# Editing a minibinder against bacterial single-stranded DNA-binding protein

The surface this binder covers on bacterial single-stranded DNA-binding protein is a stretch of β-strands and neighbouring loops. Tryptophan, methionine and valine side chains lie there among arginines and acidic residues.

The target sequence is: MATNSVTVIGNLVEDPELRFTGSGVAMANIRVAVNRSWRDQSGEWQERTSFFGGTLWREAAENAAESLQKGMRVIITGRLEQRTWETQEGDKRSVVEISIDEMGPSLRWATASVTKTQRQGGSDWGDDASSSSVPAAPVARETYGPDEAPF

The starting binder, with three helices and 72 residues, is: SLEEELEKLIERAEKAIKILEKIGTEDAKEYIEAAKELIEEVKEEGGYEEFSPAFMLRSLLDAILRYIEENQ

The two are predicted to dock like this:
Amino acid sequence: MATNSVTVIGNLVEDPELRFTGSGVAMANIRVAVNRSWRDQSGEWQERTSFFGGTLWREAAENAAESLQKGMRVIITGRLEQRTWETQEGDKRSVVEISIDEMGPSLRWATASVTKTQRQGGSDWGDDASSSSVPAAPVARETYGPDEAPF
Amino acid sequence: SLEEELEKLIERAEKAIKILEKIGTEDAKEYIEAAKELIEEVKEEGGYEEFSPAFMLRSLLDAILRYIEENQ
Repeated sequence: MATNSVTVIGNLVEDPELRFTGSGVAMANIRVAVNRSWRDQSGEWQERTSFFGGTLWREAAENAAESLQKGMRVIITGRLEQRTWETQEGDKRSVVEISIDEMGPSLRWATASVTKTQRQGGSDWGDDASSSSVPAAPVARETYGPDEAPF
Repeated sequence: SLEEELEKLIERAEKAIKILEKIGTEDAKEYIEAAKELIEEVKEEGGYEEFSPAFMLRSLLDAILRYIEENQ
């Protein structure tokens, strides 16, 4: 059974910028730089930088665009997918992209404040059907259903 | 060949659309609209460039398959 699983940690090359398909579905491109440096035997610093990318769709794209910016250190998990194509001249080309499962900011050198988003369209009547004007419980912990992870 | 790979990609996307239609949520409808749009672009433009419609359709199909797994 052949497969892969990867974790990439690096710095965003650019802000995750929201874009939309013609039908209005959100997307955002993610590009990360992974830098490796070391001191060689002569005492000189050496450096290598690799670039990896992937695409976020829908709510993940929106959340990334609101949460992350160029230069932030991020952690990405997912699977590598090779895409190939052939130029008009008949040359084969390929690129490897990450099919992103999860991503977030690295806390190695930063702190973060996290706001839970709410599912859009959760009520047919939206906010006009509320019988309570009190915020639902900014301090109350959400109870987890039997199919949700605690935490 | 590249053409055969694109036809297989379209086939996979069309099968995924049928499953999304059975799920019938608003989220599924959004995915269907995006997938249909990209399928037509693949048919018109092929996949001769990086970030072509085929590249985007493959990326979208990955997201669709995750959604289907969570909602089936």

Every structure here, and every gain, loss or lack of change, is computed rather than measured. Each design is made from the best one so far, called the template. Edits are always to the binder, and residues of the target are marked as such.

1. The design has lysine in place of Ser52, a loop residue with no steady target contact, and methionine in place of Leu60, which rests on target Trp57 from helix 3. The pair is predicted to be damaging. The model cannot place the binder reliably, and either edit could be responsible.

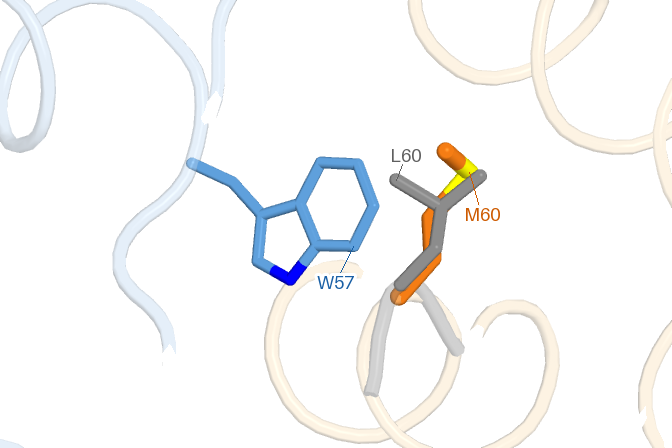
Methionine in place of Leu60 beside target Trp57, with the old side chain gray, the new one orange and the target's residues blue. Only one of the repeated predictions is pictured each time, with dashes for its possible hydrogen bonds; the description keeps to bonds found in a majority of the models.

2. Helix 3 takes leucine in place of Phe55 and methionine in place of Arg66. Phe55 lies against target Arg83 and Glu97, while Arg66 forms a salt bridge with target Asp101 and hydrogen bonds with target Ser99 and Ile100. This design is less likely to bind, by the model, and its position is uncertain. Losing the ring or the arginine's polar bonds could explain it.

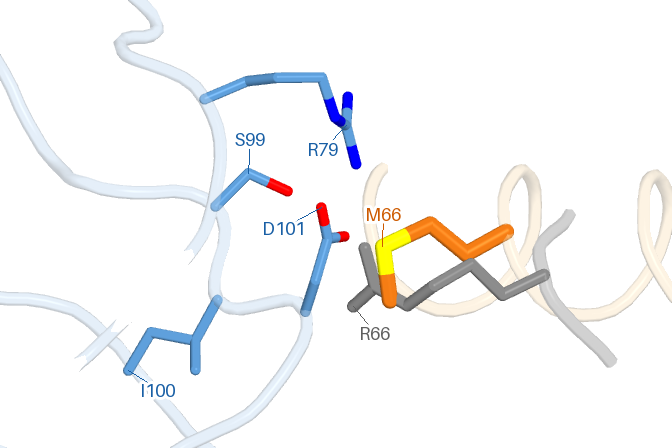
Methionine in place of Arg66, with target Arg79, Ser99, Ile100 and Asp101.

3. The edit is histidine in place of Met56, which touches target Met27 and Trp57 from helix 3. It is predicted to be highly advantageous, and this design becomes the template. His56 keeps both contacts, adds target Thr55 and hydrogen-bonds to target Asn29. The binder shifts, bringing its Arg58 into a salt bridge with target Glu97. A ring that can both pack and hydrogen-bond probably suits this partly polar patch.

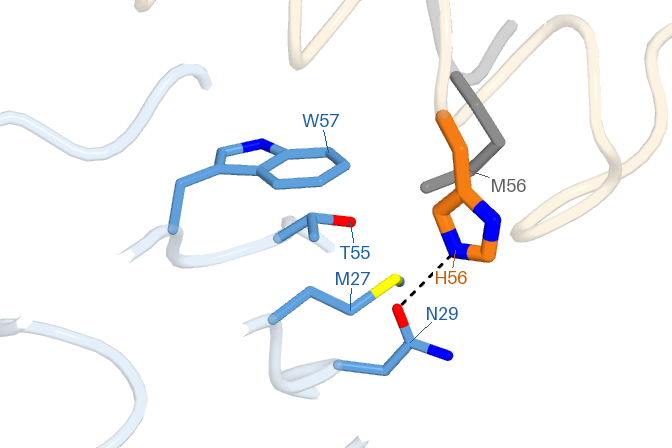
Histidine in place of Met56, with target Met27, Asn29, Thr55 and Trp57.

4. Glycine in place of Ser59 comes with tyrosine in place of Leu60. Both old residues touch target Trp57, and the serine hydrogen-bonds to it. The combination is predicted to be very harmful, and no dependable bound structure emerges. Glycine cannot make a side-chain hydrogen bond and may loosen the helix, while tyrosine may crowd the tryptophan.

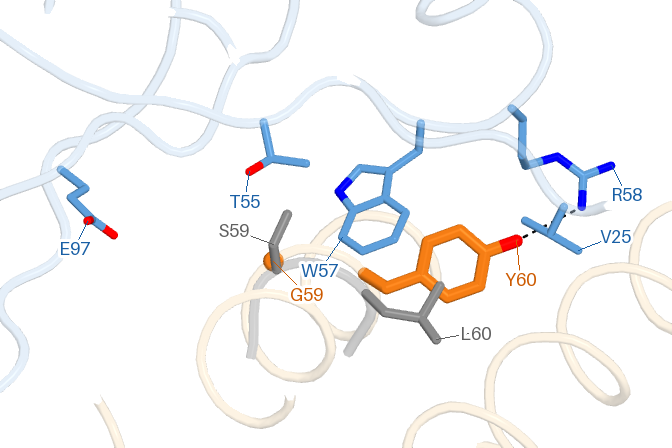
Glycine in place of Ser59 and tyrosine in place of Leu60, around target Thr55 and Trp57.

5. Helix 2 gets glutamine in place of Leu38, which only grazes target Trp57. By the model, binding becomes much less likely. Gln38 sits more fully against that tryptophan, but His56 loses contact with it, and binder Arg58 loses its salt bridge. A polar amide here may disturb the neighbouring packing.

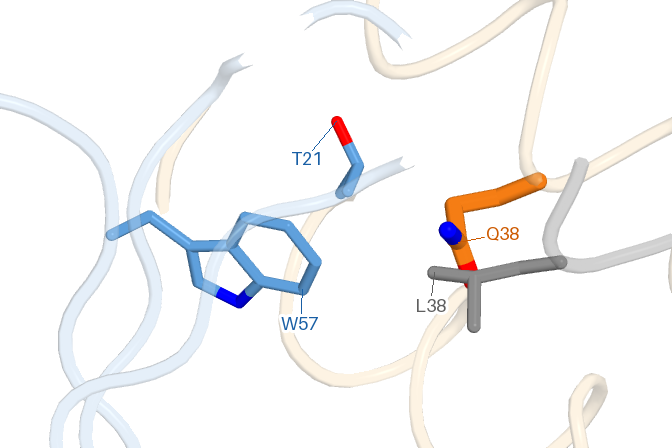
Glutamine in place of Leu38, with target Thr21 and Trp57.

6. The design carries leucine in place of Asp62, a helix 3 residue that pairs with target Arg79 and hydrogen-bonds to target Ser99. The edit is predicted to be severely damaging. The binder has no well-defined position, perhaps because leucine offers these polar neighbours neither a charge nor a hydrogen bond.

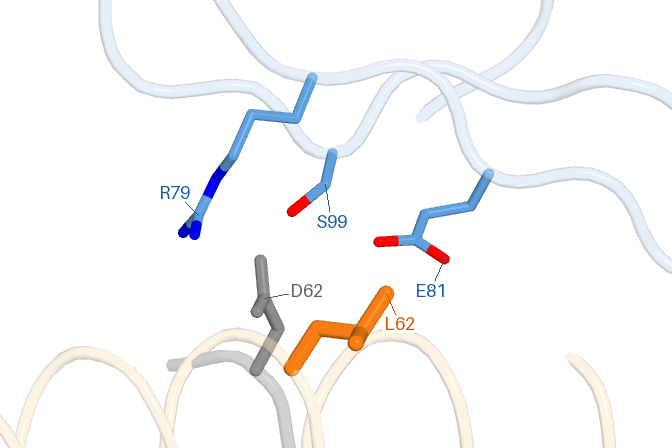
Leucine in place of Asp62, with target Arg79, Glu81 and Ser99.

7. Helix 2 takes aspartate in place of Glu33 and lysine in place of Glu37. Glu33 touches target Ser23, and Glu37 hydrogen-bonds to the backbone of target Gly22 and Ser23. The result is far less likely to bind, by the model. The binder shifts, Asp33 has no steady partner, and Lys37 lies against target Ser23 and Val25. The backbone bonds are gone, plausibly because lysine's side chain cannot accept them.

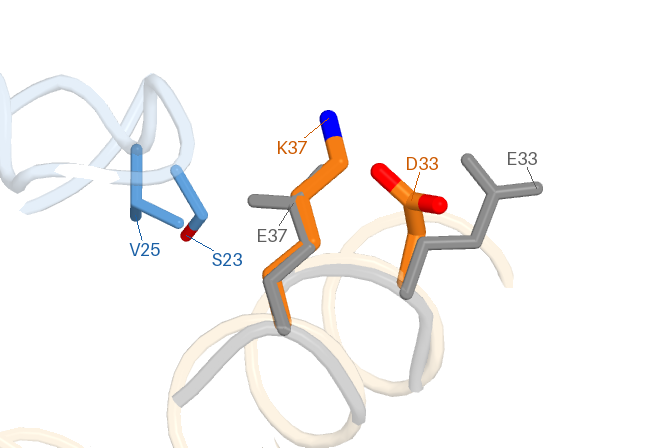
Lysine in place of Glu37 and aspartate in place of Glu33 near target Ser23 and Val25, with the old binder laid onto the new pose.

8. The edit is lysine in place of Tyr31, which leans on target Arg58 from helix 2. It is predicted to be very harmful, leaving the complex uncertain. An aromatic ring can lie favorably against arginine, whereas lysine would bring a like charge close.

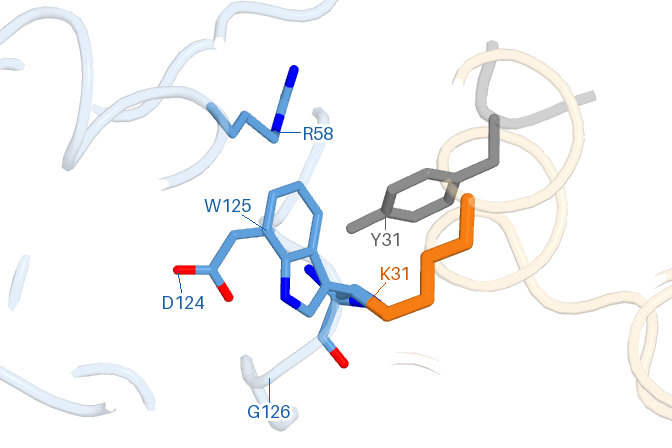
Lysine in place of Tyr31, with target Arg58, Asp124 and Trp125.

9. Methionine in place of Glu50 accompanies tyrosine in place of Asp62. Glu50, in the loop before helix 3, pairs with target Arg31 and touches target Val95, while Asp62 bonds to target Arg79 and Ser99. Together the edits are predicted to be helpful, and both enter the template. Met50 touches target Gly53 and Val95. Tyr62 lies against target Ser99 and Asp101 and hydrogen-bonds to the latter, so it may supply a polar link that leucine cannot. Elsewhere, Glu5 and Glu49 gain salt bridges to target Arg83 and Arg93, respectively.

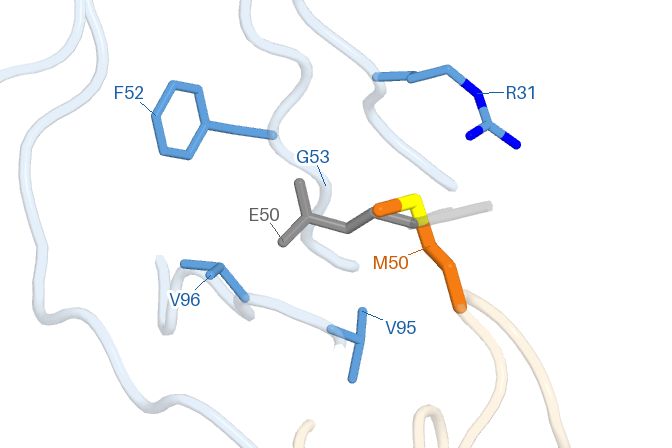
Methionine in place of Glu50, with target Arg31, Gly53 and Val95.

10. Glutamate returns in place of Met50, which touches target Gly53 and Val95. The reversal is predicted to be tolerated, with essentially no change, and the template keeps methionine. Glu50 regains its salt bridge to target Arg31, while Glu49 loses its own. Since either residue serves here, Tyr62 probably accounts for the gain in design 9.

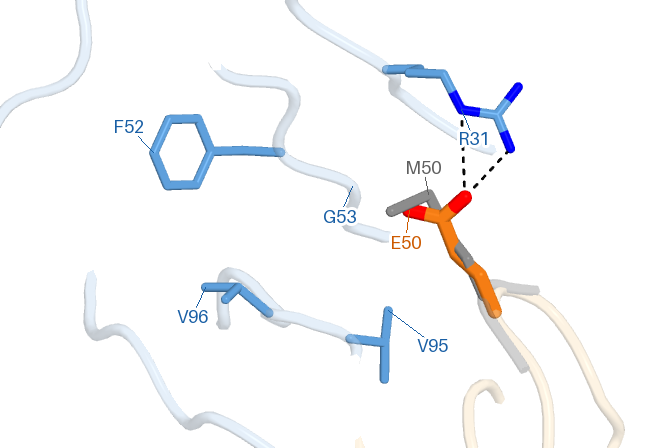
Glutamate in place of Met50, with target Arg31, Gly53 and Val95.

11. The edits are asparagine in place of Phe51 and glutamate in place of Arg66. Phe51 covers target Asn29, Arg31 and Gly53 from the loop, and Arg66 pairs with target Asp101. The model makes this design much less likely to bind and finds no convincing placement. The lost aromatic surface, an acid facing another acid, or both may be responsible.

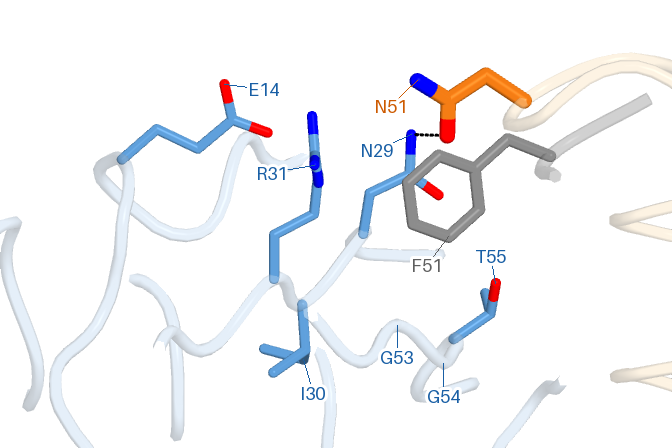
Asparagine in place of Phe51, with target Asn29, Arg31 and Gly53.

12. Helix 3 gets methionine in place of Phe55 and alanine in place of binder Arg58. Phe55 touches target Gly54 and Glu97, and the arginine pairs with that glutamate while lying against target Arg83. These edits are predicted to be harmful. Met55 contacts target Val95 and Glu97, but Ala58 scarcely reaches the target. Its salt bridge disappears along with those of Glu5 and Glu49, which may explain the decline.

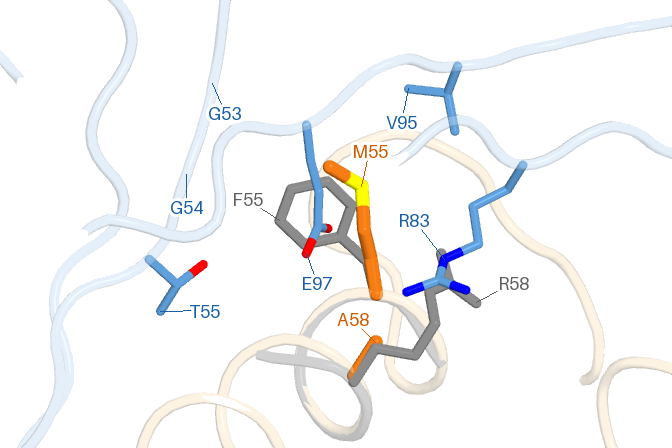
Methionine in place of Phe55 and alanine in place of binder Arg58, with target Arg83, Val95 and Glu97.

13. On helix 2, tyrosine in place of Asp27 joins aspartate in place of Ala34. Asp27 forms a salt bridge with target Arg58, and Ala34 sits against target Val25. The pair is predicted to be strongly damaging, with no trustworthy bound arrangement. One edit removes a charge pair and the other puts a charge by a hydrophobic side chain, so either could be costly.

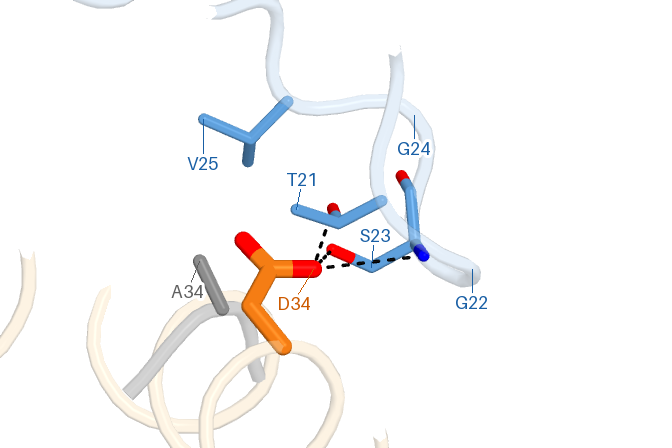
Aspartate in place of Ala34, with target Thr21 through Val25.

14. This design has tryptophan in place of Tyr31 and tyrosine in place of Leu60, which contact target Arg58 and Trp57, respectively. Binding is far less likely, by the model, and the binder's position is unresolved. The larger rings may not fit. Every design that replaces Leu60 has fared worse, though always with a second edit.

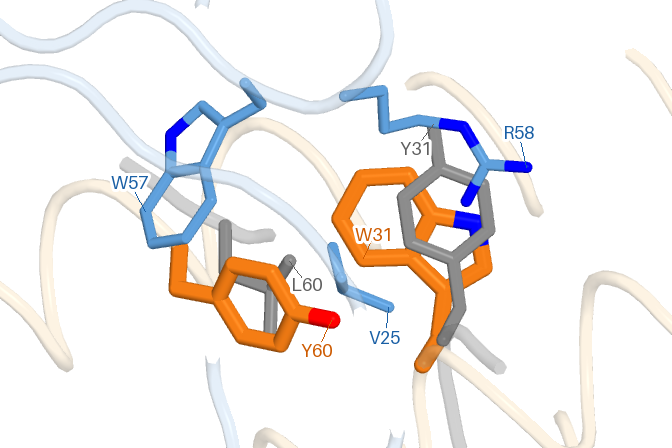
Tyrosine in place of Leu60 and tryptophan in place of Tyr31, with target Val25, Trp57 and Arg58.

15. Histidine in place of Glu5 comes with aspartate in place of Glu49. Glu5, on helix 1, pairs with target Arg83, while Glu49, in the loop, pairs with target Arg93 and touches target Trp85. The edits are predicted to be very harmful. The model settles on no clear complex, possibly because histidine lacks the negative charge and aspartate has less reach.

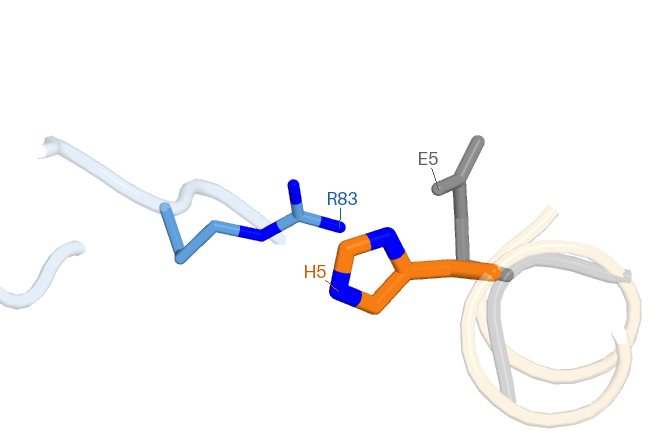
Histidine in place of Glu5 near target Arg83, with the variant laid onto the earlier design's pose.

16. Lysine in place of Tyr31 is tried on the current template, where the tyrosine still meets target Arg58. As before, it is predicted to be severely damaging, and the binder cannot be placed with confidence. Losing the ring and adding a positive charge remains the likely reason.

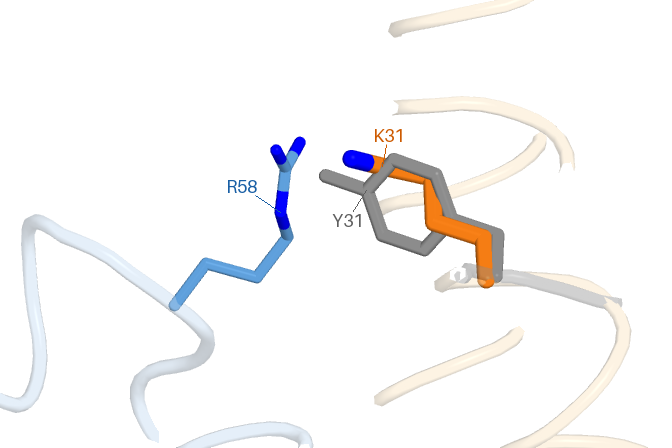
Lysine in place of Tyr31 near target Arg58, with the variant laid onto the earlier design's pose.

17. The edits are leucine in place of Lys15, which brushes target Phe151 from helix 1, and asparagine in place of Phe55, which covers target Gly54 and Glu97. By the model, this design is much less likely to bind, and its placement is doubtful. A small amide may cover the strands poorly. All three replacements of Phe55 accompany a decline, but none is tested alone.

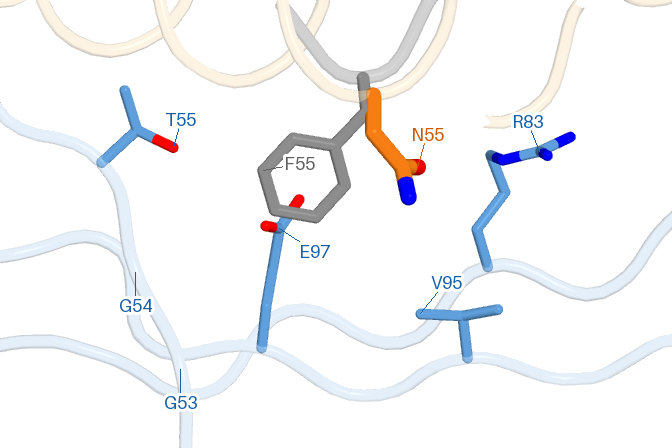
Asparagine in place of Phe55, with target Gly54, Val95 and Glu97.

18. The design has lysine in place of Ala16, which touches target Phe151 from helix 1, and aspartate in place of Glu69, which just reaches target Arg141 from helix 3. The pair is predicted to be damaging. Neither new residue holds a steady target contact. Losing a small hydrophobic contact may matter, but the contacts explain little here.

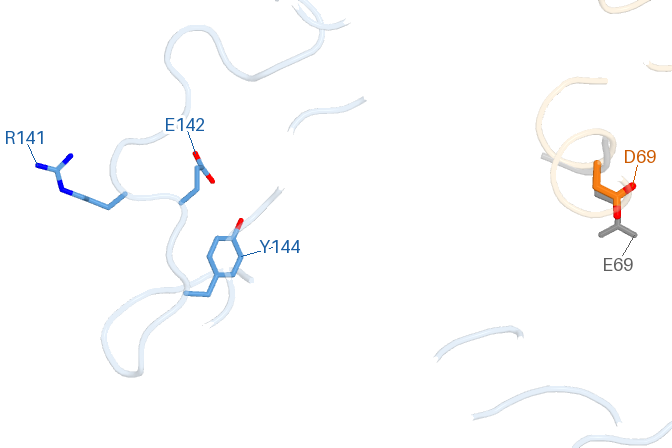
Aspartate in place of Glu69, with target Arg141, Glu142 and Tyr144.

The best design overall is design 9, which carries His56, Met50 and Tyr62. By the model, it is far more likely to bind than the starting binder, and its interface is predicted with confidence.

Its sequence is: SLEEELEKLIERAEKAIKILEKIGTEDAKEYIEAAKELIEEVKEEGGYEMFSPAFHLRSLLYAILRYIEENQ

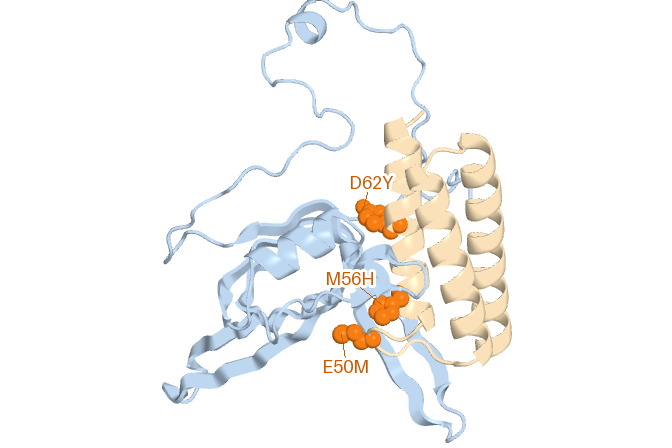
The whole final complex, with the target pale blue, the binder pale orange and the side chains that differ from the start as orange spheres.

On this target, the predictions favor rings on helix 3 that both pack and hydrogen-bond. The clearest case is histidine at 56, against target Met27, Asn29 and Thr55, followed by tyrosine at 62, beside target Ser99 and Asp101. Single edits also support keeping Tyr31 against target Arg58 and hydrophobic Leu38 near target Trp57. Position 50 accepts methionine or glutamate.

Paired edits give less certain support to the rest. They favor aromatic Phe51 and Phe55 over the strands, Ser59 and Leu60 at target Trp57, small Ala34 at target Val25, and Glu37 at the backbone of target Gly22 and Ser23. They also favor opposite charges, with Asp27, Glu5 and Glu49 facing target arginines, and binder Arg58 and Arg66 facing target Glu97 and Asp101. The predictions argue against lysine at 31, glutamine at 38 and leucine at 62 and, more tentatively, against a bulky ring at 60 or a reversed charge at 37 or 66.